Engineer: The target is an antibiotic biosynthesis monooxygenase from Parafrankia sp. EUN1f: MSSVIIVHYKVKPGFEEHVAHSLARMVEPTRAEPGNLAYNVCRSPQDPAVFAIYEEYVDAAAVTAHASSDYFEHWLKNETLPYLEERRRHDLVAL

The starting binder is a nanobody, numbered sequentially along its chain: EVQLVESGGGLVQPGGSLRLSCAASDYPLSSYNVGWYRQAPGKGREFVAAIYKSGILAYADSVKGRFTISRDNSKNTVYLQMNSLRAEDTAVYYCAAQDTKYGGKRYWGQGTQVTVSS

Predicted complex (target, then binder):
Amino acid sequence: MSSVIIVHYKVKPGFEEHVAHSLARMVEPTRAEPGNLAYNVCRSPQDPAVFAIYEEYVDAAAVTAHASSDYFEHWLKNETLPYLEERRRHDLVAL
Amino acid sequence: EVQLVESGGGLVQPGGSLRLSCAASDYPLSSYNVGWYRQAPGKGREFVAAIYKSGILAYADSVKGRFTISRDNSKNTVYLQMNSLRAEDTAVYYCAAQDTKYGGKRYWGQGTQVTVSS
């Protein structure tokens, strides 16, 4: 069964476009990972500080490999997470 | 640009074994995430197995316990050992290497045919 991750971010005031850029840089390298099945970065049409990401991987090992990548370290850990006011993550399996 | 060459495909009876190789000449595959995919006639290309730069392994459920992916850095080669082969494993098998740097580009080999038939 595939592993699904749904994240919700609320960005600190003034960093909305910084985070939008950083998350956009995650898309192509993530989709090129052997075990990635989907990576969809979304932004609220009502609140520019609100983002969501739908991610799907072949298994939990593929999720771990994604989090260990150089581009994850740079764009997610260093250029996204410090600028979040709130974050919420759901680890799911596809039925 | 990484150039990948698959080899080791062939005709084999059900229950048999094959070992596929994915070799690169220009760049060390140990610096890439390397995956095996397959495509049967009339179907889309599907994930089979991966060995990540980190050493993490991943497998499709349909091949778990039968296929083993491995890497030999001295030969700059990634292998797919396929045991207990079934008719439904018949496909063209492709190797792909994904750059883990910012660009994240994926490079494909030409494919090697595996046919499982009695």
């Amino acid at each position: 069964m595939s592993s699904v991750i749904i994240v919700h971010y609320k960005v600190k005031p003034g960093f909305e476009e910084h985070v939008a850029h950083s998350l956009a840089r995650m898309v192509e390298p993530t989709r090129a990972e052997p075990g990635n099945l989907a990576y969809n970065v979304c932004r609220s049409p009502q609140d520019p500080a609100v983002f969501a990401i739908y991610e799907e991987y072949v298994d939990a090992a593929a999720v771990t490999a994604h989090a260990s990548s150089d581009y994850f370290e740079h764009w997610l850990k260093n250029e996204t997470l410090p600028y979040l006011e709130e974050r919420r993550r759901h680890d799911l399996v596809a039925l | 640009e990484v150039q990948l060459v698959e080899s080791g495909g062939g005709l084999v009876q059900p229950g048999g074994s094959l070992r596929l190789s994915c070799a690169a000449s220009d760049y060390p595959l140990s610096s890439y995430n390397v995956g095996w995919y397959r495509q049967a006639p009339g179907k889309g290309r599907e994930f089979v197995a991966a060995i990540y730069k980190s050493g993490i392994l991943a497998y499709a459920d349909s091949v778990k316990g039968r296929f083993t992916i491995s890497r030999d850095n001295s030969k700059n080669t990634v292998y797919l050992q396929m045991n207990s082969l079934r008719a439904e494993d018949t496909a063209v098998y492709y190797c792909a290497a994904q750059d883990t740097k910012y660009g994240g580009k994926r490079y494909w080999g030409q494919g090697t045919q595996v046919t499982v038939s009695s």

Where does it sit?

Analyst: Over target loops around P34 and V58, and helical stretches around P29, A65 and D70. Binder N33, F47, A50 and Y52 surround target P34, while binder Q98 hydrogen-bonds to the target's P29 backbone and Y71. Structures and outcomes are all computed, with each effect coming from a comparison of predicted interfaces, so nothing is measured. The best design so far serves as the reference.

Engineer: What do G103D and R106A do in CDR3?

Analyst: Predicted affinity rises, and this variant becomes the reference. Alanine only grazes target A32, where arginine rested, and position 103 stays marginal to target P29. Binder Y52 gains contact with target A62, but binder K53 loses its salt bridge to target D70. These mixed shifts don't clearly explain the gain.

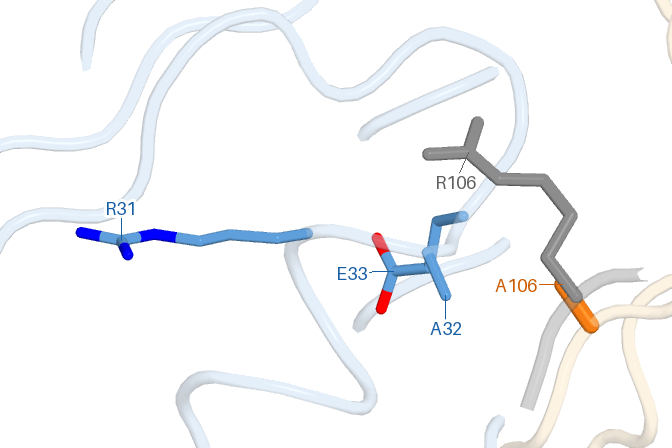
R106A near target R31, A32 and E33, with the old side chain gray, the new one orange and target residues blue. Here and below, any dashes link polar atoms that lie close in one sampled model; the discussion ignores those that don't recur across predictions.

Engineer: And G35D in CDR1 with Y59F in CDR2?

Analyst: Predicted binding is far weaker, with no reliable placement of the binder. Its G35 lay just beside target P34, and Y59 brushed target D59. Aspartate may crowd the proline, though either edit could contribute.

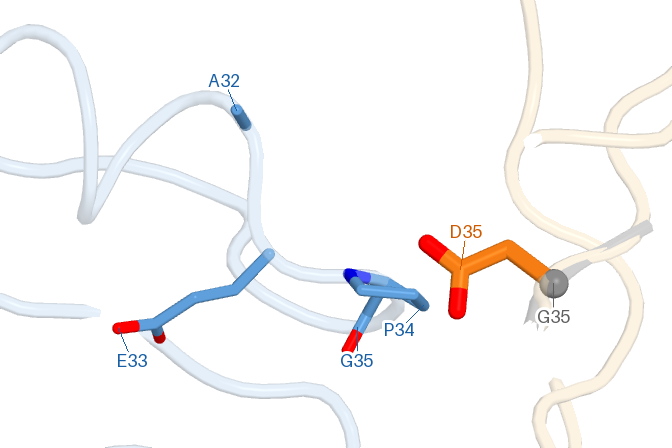
G35D laid onto the earlier pose, near target E33, P34 and G35.

Engineer: How about L57T and A58S in CDR2?

Analyst: The modelled interaction gets stronger, and both edits carry forward. Position 57 stays peripheral, near target A61. Alanine at 58 only skimmed the target, whereas serine hydrogen-bonds to target D59. A small hydroxyl suits an acidic neighbour, which plausibly helps, although the edits aren't separated.

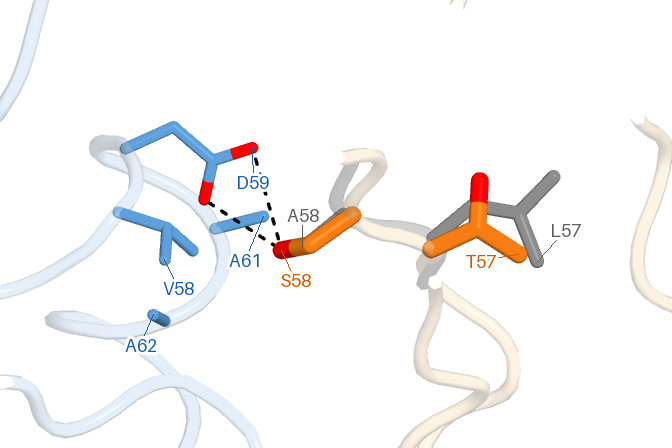
A58S and L57T beside target V58, D59, A61 and A62.

Engineer: What if S58A and D103G restore two original residues?

Analyst: That gives a predicted loss, so the reference stands. Binder 58 gives up its bond to target D59, while 103 hardly meets target P29 either way. This supports a role for the hydroxyl without isolating it.

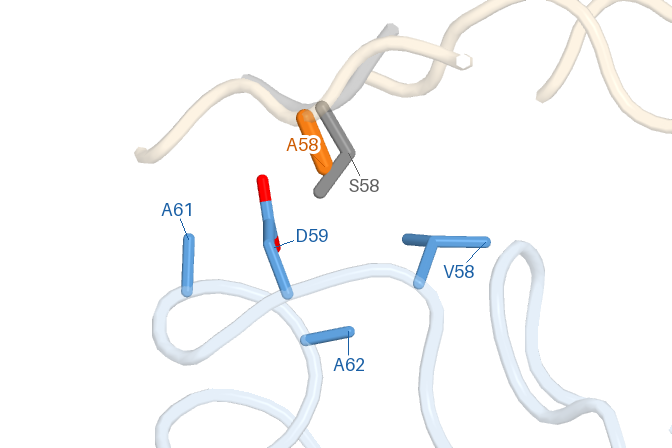
S58A beside target V58, D59 and A61.

Engineer: What about Q98E and D103V in CDR3?

Analyst: Predicted affinity falls sharply, and the model finds no dependable arrangement. Binder Q98 lay against target A32 and E33 besides making its two hydrogen bonds. Glutamate cannot donate to a backbone carbonyl and brings negative charge near E33, making it a likelier cause than the edit at peripheral 103.

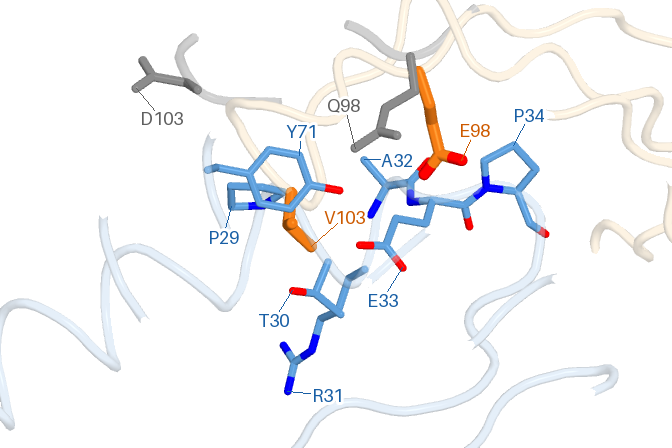
Q98E and D103V laid onto the earlier pose, near target P29, A32, E33 and Y71.

Engineer: And G35L with T57V?

Analyst: A large predicted loss, with the docking uncertain. Leucine adds bulk beside target P34, and valine removes a hydroxyl that was only loosely near target D59 and A61. Crowding at binder 35 would fit both leucine and aspartate.

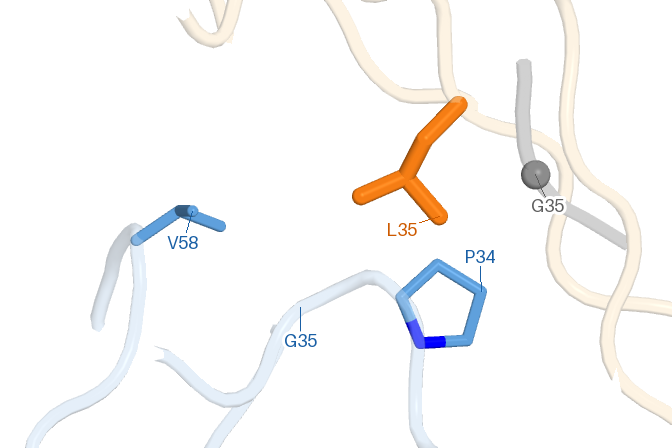
G35L near target P34, G35 and V58.

Engineer: How do Q98R and G104N fare in CDR3?

Analyst: The modelled interaction gets much weaker, and no pose is trustworthy. Arginine can donate hydrogen bonds, but may be too long for glutamine's place by target P29. Asparagine also replaces a glycine that skirted target P29, A32 and Y71, so the cause is unresolved.

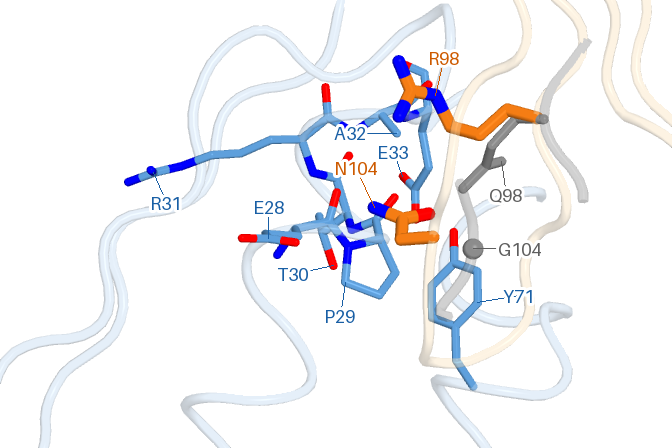
Q98R and G104N laid onto the earlier pose, near target P29, A32 and Y71.

Engineer: What comes of S58W with Q98I?

Analyst: Predicted binding is much weaker, without a credible pose. Neither replacement is likely to reproduce the old hydrogen bonds: tryptophan is far larger than the serine beside target D59, and isoleucine has no polar group for target P29 or Y71.

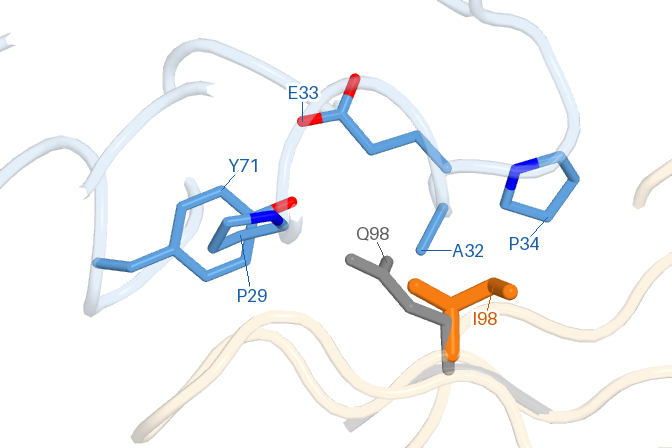
Q98I laid onto the earlier pose, near target P29, A32, E33 and Y71.

Engineer: And T100L with K101I in CDR3?

Analyst: Predicted affinity drops steeply. Binder T100 rested against target S69 and shared a backbone hydrogen bond with target D70, which binder K101 also touched. Leucine only brushes D70 and Y71, and isoleucine has no lasting contact. Greasy side chains seem poorly matched to this polar, acidic edge.

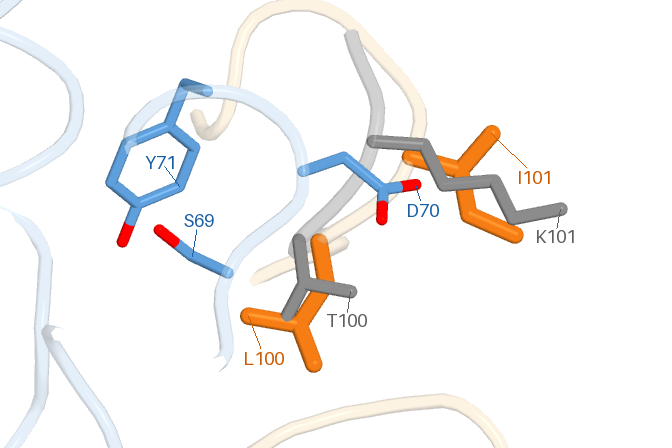
T100L and K101I near target S69, D70 and Y71.

Engineer: What about S31T in CDR1 and G104W in CDR3?

Analyst: There is a predicted gain, and this variant is the new reference. Binder 31 makes no sustained contact before or after. Tryptophan lies against target P29, D70 and Y71, which glycine largely left uncovered. Its broad ring suits proline and tyrosine surfaces and probably drives the gain, even though binder Q98 loses its bond to Y71 and T100 leaves S69.

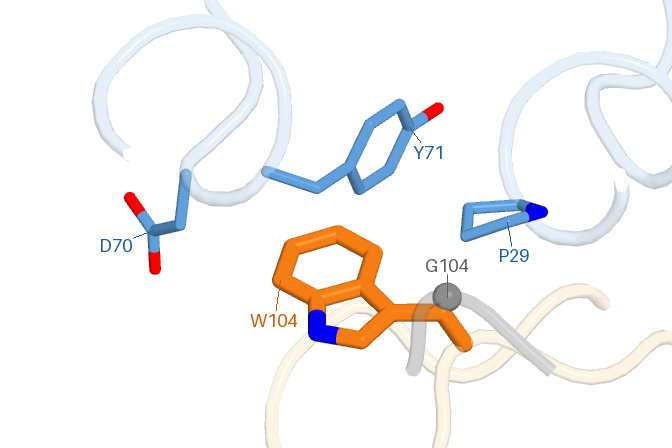
G104W beside target P29, D70 and Y71.

Engineer: How does Y52T in CDR2 do with T100K?

Analyst: The modelled interaction weakens greatly, leaving the placement unsettled. Binder Y52 spanned target P34, A62 and A65, a reach threonine probably lacks. Binder T100 was by now only grazing target D70, though lysine there may also matter.

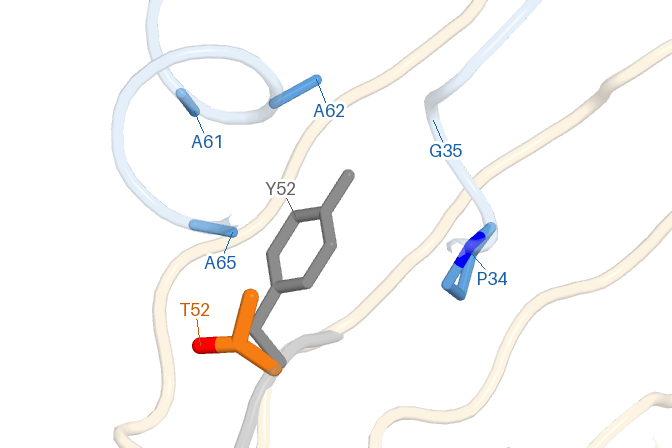
Y52T laid onto the earlier pose, near target P34, A62 and A65.

Engineer: And S58I with Q98E?

Analyst: Another large predicted loss, with no convincing pose. Isoleucine cannot hydrogen-bond to target D59, and glutamate cannot replace glutamine's donation to the target P29 backbone. Either could be responsible.

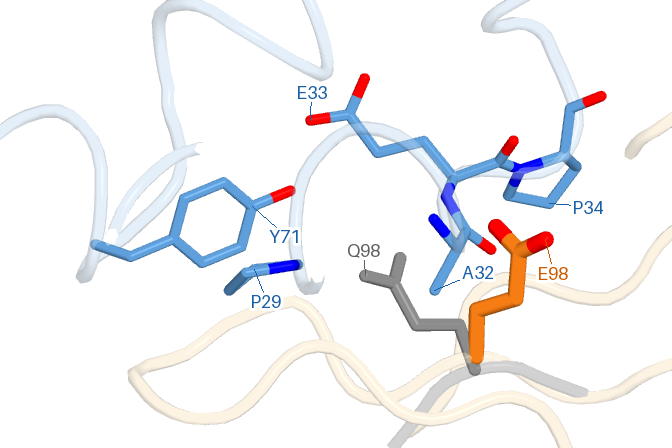
Q98E laid onto the earlier pose, near target P29, A32 and E33.

Engineer: What happens with A50G and Y59F in CDR2?

Analyst: Predicted binding is weaker. Binder 50 remains at the fringe of target P34, and F59 makes a backbone hydrogen bond to target D59, so the contacts don't explain the decline. They do show that Y59F is compatible with a defined pose.

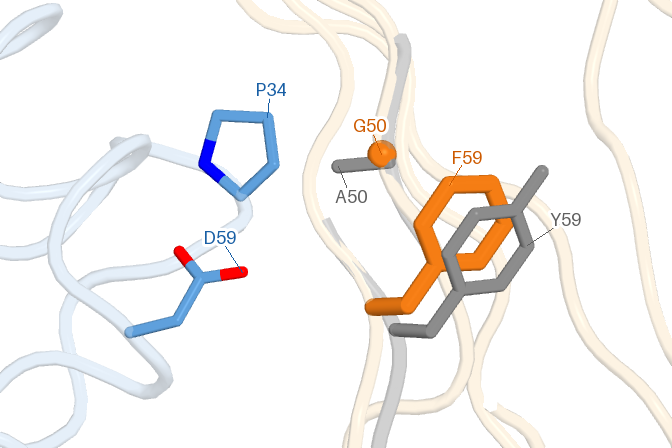
Y59F and A50G near target P34 and D59.

Engineer: And G35R with S58F?

Analyst: Predicted affinity falls a long way, and the binder has no assured position. Both edits put large side chains where small ones sat, beside target P34 and D59 respectively. Crowding is plausible, and phenylalanine also lacks serine's hydroxyl.

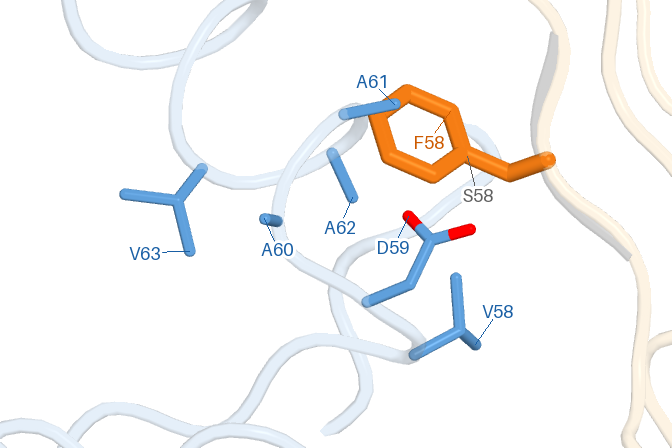
S58F laid onto the earlier pose, near target V58, D59 and A61.

Engineer: What about Y52M with Y59F?

Analyst: The modelled interaction is far weaker, with the pose in doubt. Methionine is hydrophobic but flexible, and may not replace tyrosine's flat face against target P34, A62 and A65. Binder 59 had only a glancing contact with target D59, so suspicion leans toward 52.

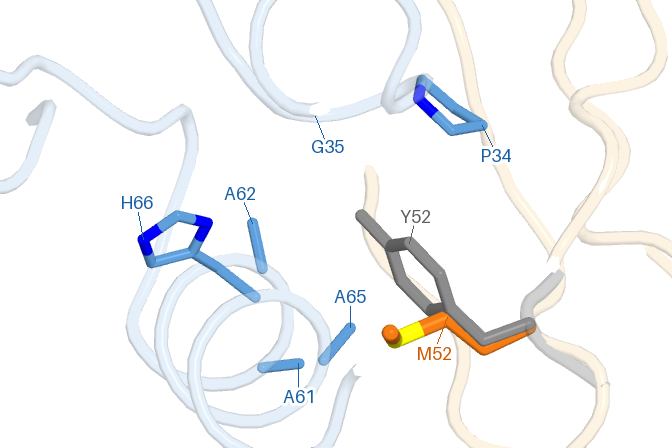
Y52M laid onto the earlier pose, near target P34, A62 and A65.

Engineer: How does G35L fare alongside A106Y?

Analyst: It brings a large predicted loss, and the binder docks differently. Tyrosine covers target A32, E33 and P34, where alanine met only A32, but leucine at 35 has no stable contact. Either added bulk may displace the binder, and wider contact at one position doesn't compensate.

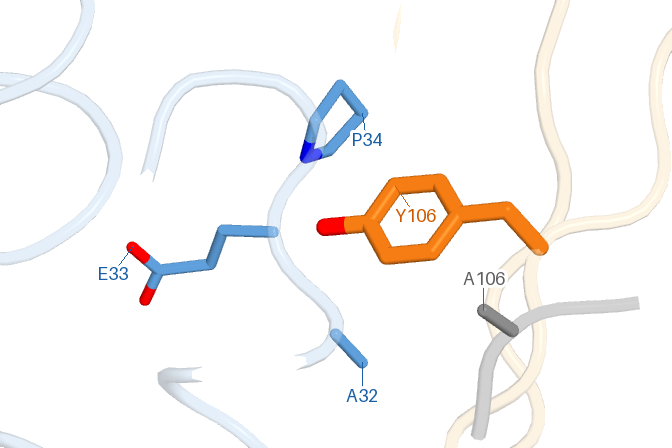
A106Y beside target A32, E33 and P34.

Engineer: And Y52Q with Y59F?

Analyst: Predicted affinity falls. Glutamine keeps contact with target A65 but loses P34 and A62, while binder 59 still just skims target D59. As with threonine and methionine, the missing aromatic ring is a reasonable explanation.

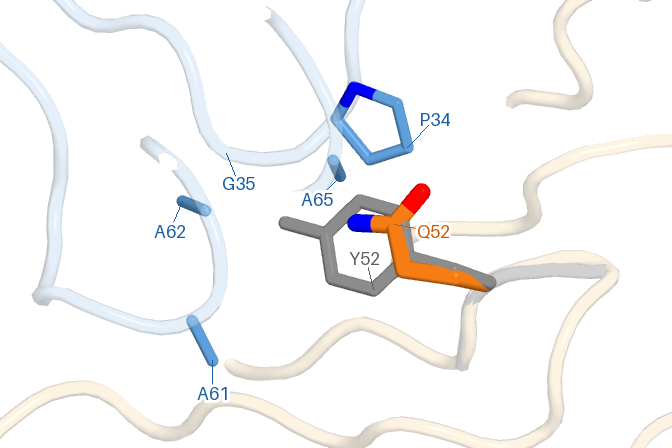
Y52Q near target P34, A62 and A65.

Engineer: Which design comes out best overall?

Analyst: The one carrying S31T, L57T, A58S, G103D, G104W and R106A. Its modelled interface is confident, and predicted binding is far stronger than at the start: EVQLVESGGGLVQPGGSLRLSCAASDYPLSTYNVGWYRQAPGKGREFVAAIYKSGITSYADSVKGRFTISRDNSKNTVYLQMNSLRAEDTAVYYCAAQDTKYDWKAYWGQGTQVTVSS

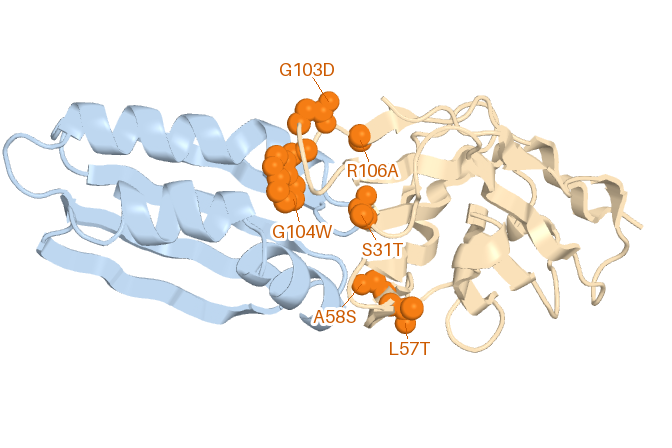
The final complex, with the target pale blue, the binder pale orange and side chains that differ from the start as orange spheres.

Engineer: So what does this target want from a binder?

Analyst: The predictions favor aromatic cover for its prolines: binder Y52 across target P34, A62 and A65, and W104 against target P29, D70 and Y71. Binder N33 and F47 complete the surround of P34, I56 meets target A61, and a small A106 suffices at target A32. For hydrogen bonds, they favor a small hydroxyl at binder 58 for target D59 and a neutral glutamine at 98 for the target P29 backbone, while binder D61 bonds to the target M1 backbone.

Since every variant pairs two edits, individual roles remain inferences. With that caution, the predictions favor keeping glycine at binder 35, and avoiding bulk at 58, charged or greasy replacements at 98, hydrophobic residues at 100 and 101 together, and loss of the ring at 52.